# Side-chain swaps in a minibinder against a DUF5655 protein

The target was a DUF5655 domain-containing protein from Hyphomicrobiales, possibly a single domain of it: MLDFAVPTRAAAKRPKPFDWQRPTQYDDCQKAAFHRAASNRLKLLAAQLDWPKADFDLRSNKAGIAVSGEIALHHERVYISVSQSCMGAQSGILIRTCKGRRDYTGGRNHFAALTLLDDPPALAERVTAVMAGG

The starting design was a helical minibinder of 73 residues: MSEFVIRYIRRLSKRLGISEETIYKMYSPVKEFVGSSNEEIVALVLAHELRRFYNPELSDKEAKEILKQAKEE

A model of the two together, with the target as the first chain:
């Protein structure tokens, strides 16, 4: 029997697809659902990345200046921000390297479609690539 | 486009070092997406989109302050 357990990526625990482009403006129930869904997916992402809870912050801001508000998963070296973008669903996930868990001014923009939230292994590969310099 | 929106974009351009033309090009898609006649809401969402695409240092508080200054002119 192996003496150590390597954390297994949970590819079989993909969440049910969410309608990420359903309007959230002027609909408090849909905005709450958007934040709940995004927060759940970002927790799955953190698990996929093998991040202990102590190593990241998950911040939700429904009162921000974004239409949907904003949800961010913030690690010391990278953060992942989720919102409904006026430029389209392909820009709804923003990944940036950073210099600390409160640094939002980071490096280059790396965009991904909101639907990638429903595929934590694929999103984790994207985040890992950004952290590796890409 | 109202005088308020023009002054707001000018102040954003100066604060962020992004040309007014670039900001104007984003304004129309933002206004269409937001779908509100309230220009202040559209102005704040524009600042959010600028942060996402051009990575400037701009807090929500600073965006609201620029909006306030543009109103007071």
């Amino acid at each position: 029997m192996l003496d150590f357990a390597v954390p297994t990526r949970a590819a079989a625990k993909r969440p049910k697809p969410f309608d990420w482009q359903r309007p959230t403006q002027y609909d408090d129930c849909q905005k709450a659902a958007f934040h709940r869904a995004a927060s759940n997916r970002l927790k799955l992402l953190a698990a996929q990345l093998d991040w202990p809870k102590a190593d990241f912050d998950l911040r939700s801001n429904k009162a921000g200046i974004a239409v949907s508000g904003e949800i961010a998963l913030h690690h010391e070296r990278v953060y992942i921000s989720v919102s409904q973008s006026c430029m389209g669903a392909q820009s709804g996930i923003l990944i940036r390297t950073c210099k600390g868990r409160r640094d939002y001014t980071g490096g280059r923009n790396h965009f991904a479609a909101l639907t990638l939230l429903d595929d934590p292994p694929a999103l984790a590969e994207r985040v890992t690539a950004v952290m590796a310099g890409g | 486009m109202s005088e308020f929106v023009i002054r707001y974009i000018r102040r954003l351009s100066k604060r962020l070092g992004i040309s007014e033309e670039t900001i104007y090009k984003m304004y129309s898609p933002v206004k269409e997406f937001v779908g509100s006649s309230n220009e202040e809401i559209v102005a704040l969402v524009l600042a959010h989109e600028l942060r996402r695409f051009y990575n400037p240092e701009l807090s929500d508080k600073e965006a609201k302050e620029i909006l306030k200054q543009a109103k007071e002119e």

The site consisted mostly of target loops, including Q25 and Y26, the stretches A63–V67 and S83–M87, and the region around T105. Strands contributed N61, E70, L94, R96 and F111. The binder faced this surface with helices 2, 3 and 4 and their connecting loops. All structures and binding effects described here were computed, and none was measured. Each step made one swap in the reference, the leading design at that point, and was judged against it.

## Step 1: S36→T

The binder's S36, in the loop after helix 2, formed a hydrogen bond with the target's Y26. With threonine in its place, predicted affinity was essentially unchanged, and the starting design remained the reference. T36 only grazed Y26 despite keeping a hydroxyl group, which suggested that this hydrogen bond contributed little.

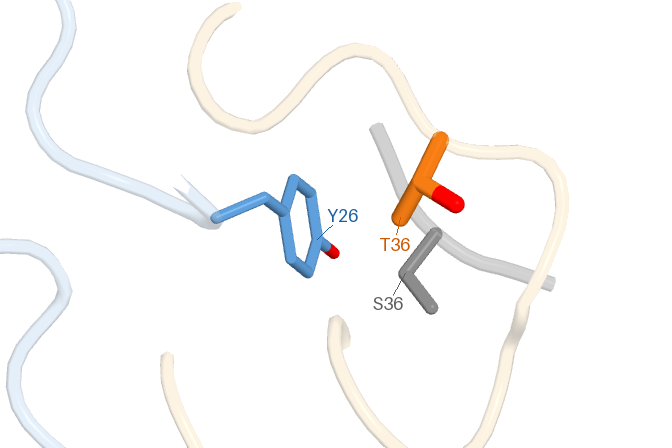
S36→T beside the target's Y26, with the old side chain in gray, the new one in orange and target residues in blue. Throughout, dashed lines are the polar contacts of just the one model drawn; a bond that most other predictions lack is treated as absent in the text.

## Step 2: R52→H

From helix 3, the binder's R52 hydrogen-bonded to the target's S83 and to the backbone of S91 and G92. It also lay against L94, while its own backbone bonded to R96 and N109. The histidine variant scored level with the reference and was not adopted. H52 kept the links to S91, L94 and N109 and added contact with F111. Elsewhere, the binder's F33 gained the target's Q84 and S85, while its M26 and P29 lost the target's M87. Gains and losses may have roughly cancelled.

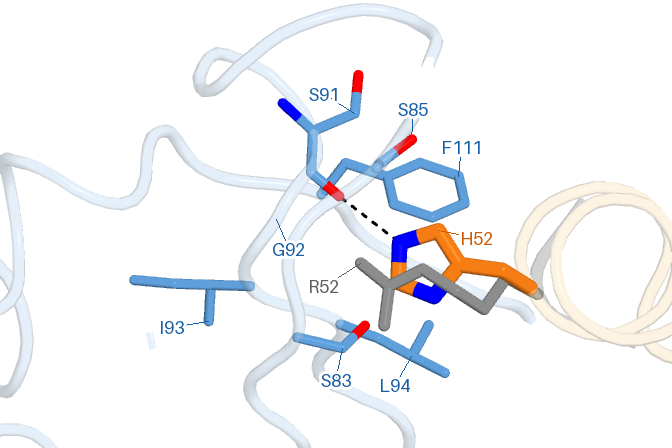
R52→H among the target's S83, S85, S91, G92, I93, L94 and F111.

## Step 3: R52→A

Alanine reduced the same arginine to a methyl group, removing the side chain that had reached the target's S83, S91, G92 and L94. This design was predicted to bind more weakly and was set aside. Its position on the target could not be modelled reliably, so no particular contact could be blamed. Unlike arginine and histidine, alanine offered no polar side chain to this serine-rich patch, which may have mattered.

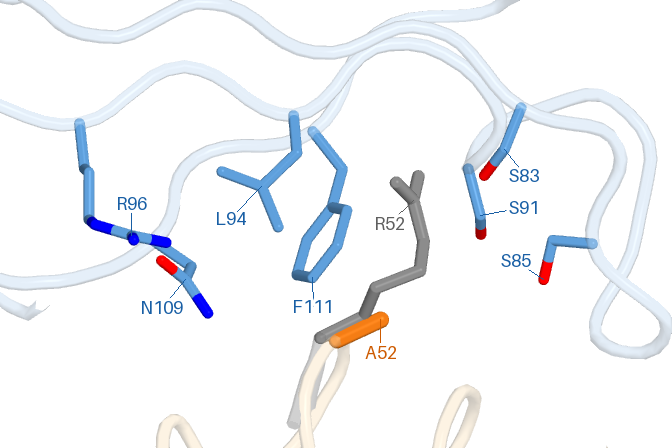
R52→A with the target's S83, S85, S91, L94, R96, N109 and F111.

## Step 4: R52→S

Serine was next substituted for the binder's R52, putting a short hydroxyl side chain where arginine had spanned the target's S83 and L94. Predicted affinity held about steady, and the reference stayed as it was. S52 retained only the bond from its backbone to the target's N109, so arginine's long reach appeared dispensable. Polarity was common to the tolerated residues, but the contacts did not explain why serine fared better than alanine.

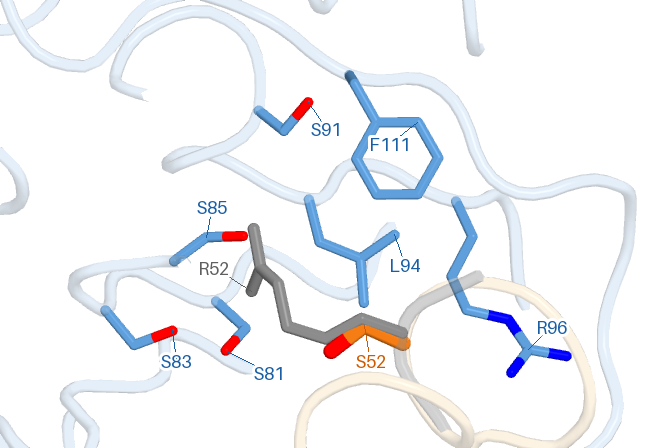
R52→S with the target's S81, S83, S85, S91, L94, R96 and F111.

## Step 5: I41→R

The binder's I41, early in helix 3, had only a glancing contact with the target's Y26. The arginine variant was predicted to bind more tightly and became the reference. R41 brushed the target's Q25, I65, A66 and V67, while the binder's R51 lost contact with I65 and its N55 lost a bond to T105. A long, flexible side chain with a polar tip may have suited this edge of the site, although such light contacts gave little firm explanation.

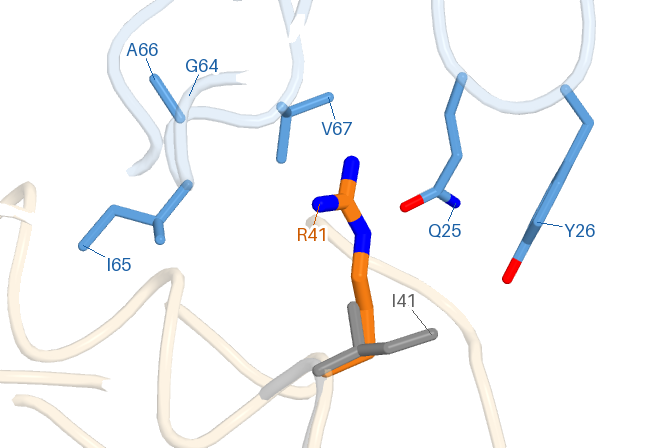
I41→R near the target's Q25, Y26, G64, I65, A66 and V67.

## Step 6: D60→L

In helix 4, the binder's D60 rested against the target's I65 and hydrogen-bonded to its backbone. Exchanging it for leucine made no clear difference to predicted binding, and aspartate was kept. L60 still touched I65 but could not form the bond. The binder's R41 now bonded to that backbone, and its R52 traded the target's S83 and G92 for S85. Hydrophobic contact and these rearrangements may have offset the loss.

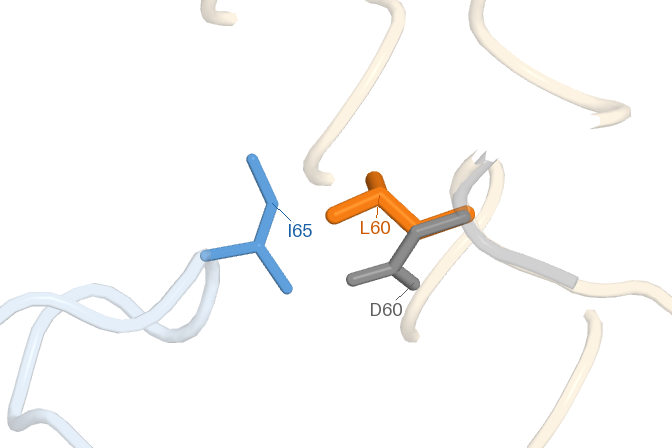
D60→L beside the target's I65, with the old binder superimposed on the new pose.

## Step 7: H48→F

The binder's H48, in the middle of helix 3, lay against the target's I65 and A66 and hydrogen-bonded to S83. Predicted affinity rose with phenylalanine, and the swap was carried forward. F48 contacted the same residues without the hydrogen bond. A larger, nonpolar ring probably covered the hydrophobic I65 and A66 more effectively, and it avoided the cost of stripping water from histidine's nitrogens.

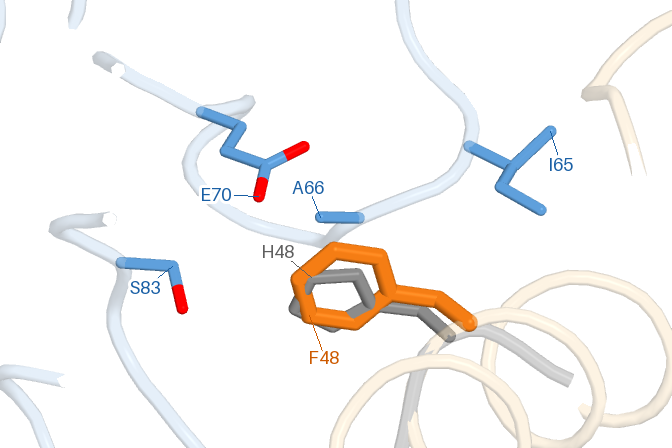
H48→F with the target's I65, A66, E70 and S83.

## Step 8: D60→T

Threonine replaced the binder's D60, which still touched the target's I65 and bonded to its backbone. The variant scored far below the reference and was discarded. T60 scarcely reached I65. The binder's R52 also lost the target's G92 and L94, and its N55 lost a bond to N109. Threonine's branching close to the backbone is awkward in a helix and may have disturbed the fit. The missing bond to I65 was an unlikely sole cause, since leucine had lacked it too.

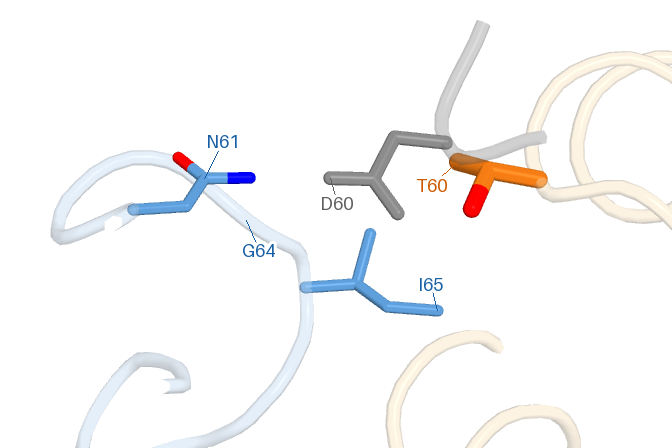
D60→T near the target's N61, G64 and I65.

## Step 9: A63→V

The binder's A63, further along helix 4, made slight contact with the target's I65. With valine there, the design was expected to be a weaker binder, so alanine stayed. V63 did settle against I65, but the binder's V30 lost contact with the target's C86 across the interface. The added bulk may have shifted the binder, or valine's lower helix preference may have outweighed the local gain.

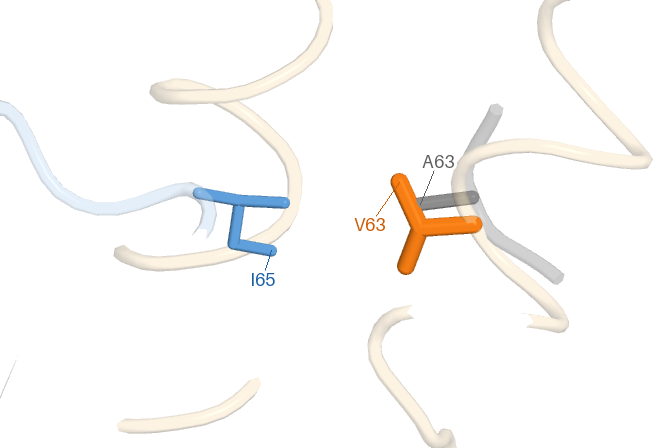
The binder's A63→V beside the target's I65.

## Step 10: E49→Q

From helix 3, the binder's E49 lay against the target's S85 and C86, hydrogen-bonding to S85 and to the backbone of C86. Glutamine preserved its length while removing its charge. Predicted affinity fell sharply, and the swap was rejected. No dependable model of the complex emerged, so the reason could only be inferred from the reference. A carboxylate accepts hydrogen bonds through both oxygens, whereas an amide replaces one with a donor, which may have been a poor match for this loop.

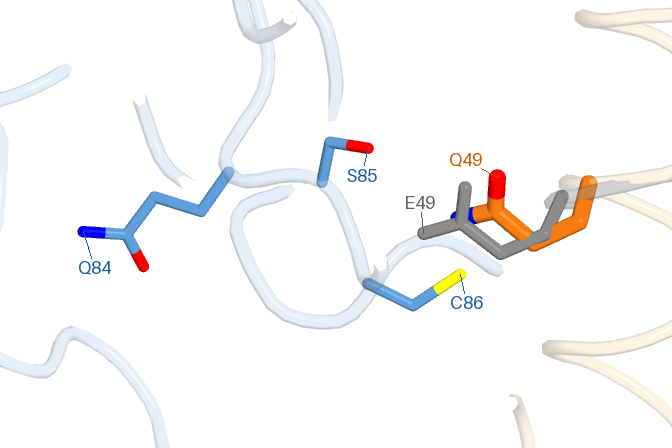
E49→Q at the target's Q84, S85 and C86.

## Step 11: D60→E

Glutamate lengthened the binder's D60, the partner of the target's I65 and its backbone, by one methylene group. This variant was predicted to bind much more weakly and was not retained. E60 preserved both interactions with I65 and added contact with the target's G64, so local contacts did not account for the result. The binder's R52 lost its bond to the target's G92 and its N55 lost that to N109, as with threonine, hinting at a wider shift in the fit.

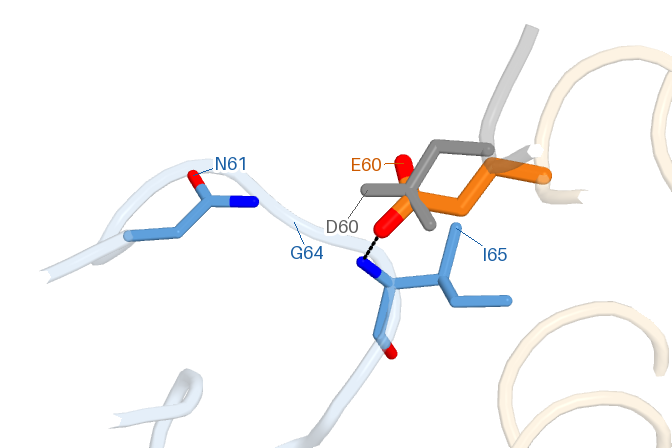
D60→E near the target's N61, G64 and I65.

## Step 12: E49→D

Aspartate kept the charge of the binder's E49 but shortened the side chain that had bonded to the target's S85 and C86. The design scored below the reference, and glutamate remained. D49 still touched C86 but made neither hydrogen bond, and the binder's N55 lost its bond to the target's N109. Together with the glutamine result, this suggested that the position needed both a carboxylate and enough length to deliver it.

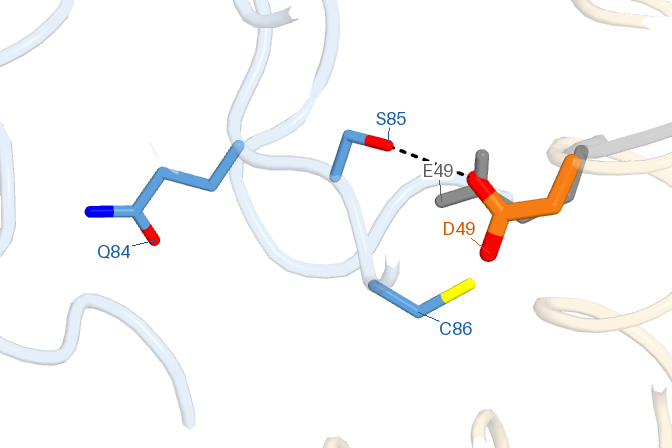
E49→D at the target's Q84, S85 and C86.

## Step 13: R41→V

In the current reference, the binder's R41 hydrogen-bonded to the target's Q25. Replacing it with valine lowered predicted affinity, so arginine was retained. V41 made no consistent contact with the target, and a new bond between the binder's D60 and the target's N61 evidently did not compensate. Valine was probably too short to reach across the gap.

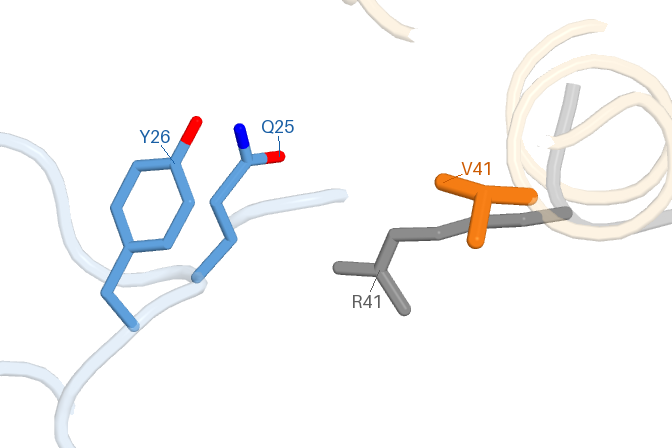
R41→V near the target's Q25 and Y26.

## Step 14: V45→N

The binder's V45, in helix 3, made a hydrophobic contact with the target's V67. The asparagine variant was expected to be a stronger binder and became the reference. N45 stayed against V67 and hydrogen-bonded to its backbone, and a main-chain bond to the target's I65 also appeared. The binder's V34 gained contact with V67, its R51 formed a salt bridge with the target's E70, and its R52 bonded to S85, though its F53 lost M87. Loops often leave backbone groups unpaired, and the amide probably satisfied one that valine could only cover.

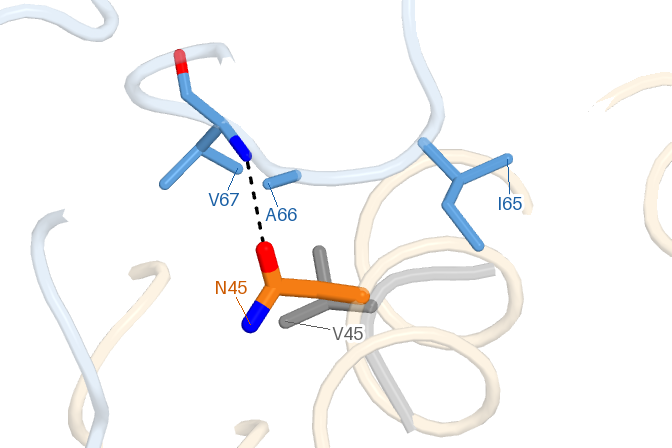
V45→N beside the target's I65, A66 and V67.

## Step 15: D60→P

The binder's D60, now bonded to the target's N61 and still touching I65, was changed to proline. Predicted affinity fell steeply, and the reference was unchanged. P60 kept the I65 contact but not the bond, and the binder's R52 lost its bonds to the target's S85 and G92. The rigid ring may have altered how helix 4 sat, although no single property explained why leucine alone had been tolerated in place of aspartate.

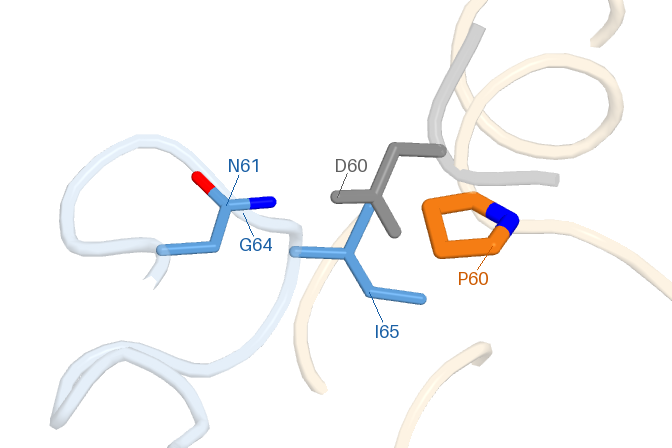
D60→P near the target's N61, G64 and I65.

## Step 16: R41→I

The binder's R41, by now resting against the target's V67, was returned to the original isoleucine. The variant scored about the same as the reference, which kept arginine. I41 made only marginal contact with V67. Arginine's earlier advantage thus seemed to depend on its surroundings, perhaps mattering less once the binder's F48 and N45 engaged the same target loop.

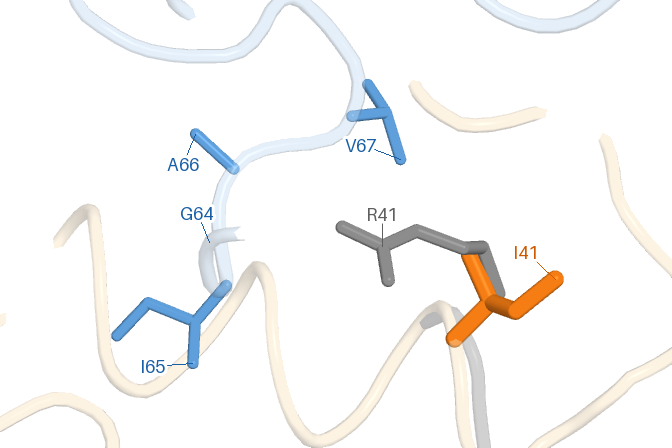
R41→I near the target's G64, I65, A66 and V67.

## Step 17: M26→W

The binder's M26, in helix 2, had touched the target's M87 in the starting design but no longer made a lasting contact. With tryptophan, the design was predicted to bind more tightly, and it became the reference. W26 lay against the target's C86 and M87, where its broad ring probably buried nonpolar surface that methionine had left open. The binder's F53 regained M87, its F48 reached the target's E70 and its N55 bonded to the backbone of G106, while its R52 lost bonds to G92 and N109.

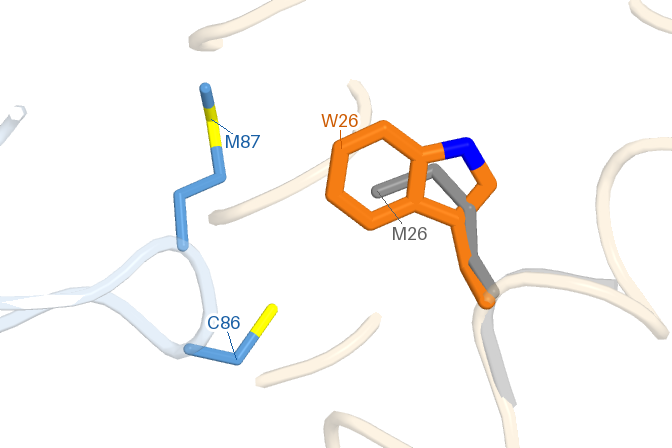
M26→W beside the target's C86 and M87.

## The design with M26→W, I41→R, V45→N and H48→F

The best design overall carried these four swaps. It scored far above the starting design, and its interface was predicted with confidence.

Its sequence was: MSEFVIRYIRRLSKRLGISEETIYKWYSPVKEFVGSSNEERVALNLAFELRRFYNPELSDKEAKEILKQAKEE

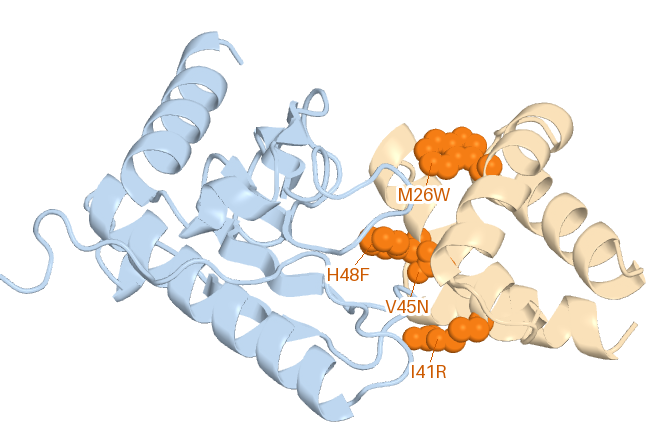
The whole final complex, with the target in pale blue, the binder in pale orange and the side chains that differ from the start as orange spheres.

## What the predictions favored against this target

The predictions favored aromatic cover for the target's hydrophobic loop residues: phenylalanine at binder position 48 against I65 and A66, and tryptophan at 26 against C86 and M87. The binder's F33 and F53 added further cover, and its N55 bonded to the target's R96 and T105 loop, though these positions were never varied.

Polar side chains were favored where they could reach the target's backbone. Binder position 45 did better with asparagine, which bonded to V67. Position 49 called for glutamate to engage S85 and C86, with both its charge and its length apparently needed. Position 60 was best left as aspartate, with leucine a tolerated alternative.

Other binder positions were more permissive. Serine and threonine were comparable at 36, as were arginine, histidine and serine at 52. Arginine was favored at 41, although isoleucine matched it in the later background.

The predictions argued most strongly against glutamine at binder position 49 and threonine, glutamate or proline at 60. They also disfavored aspartate at 49, alanine at 52, and valine at 41 or 63.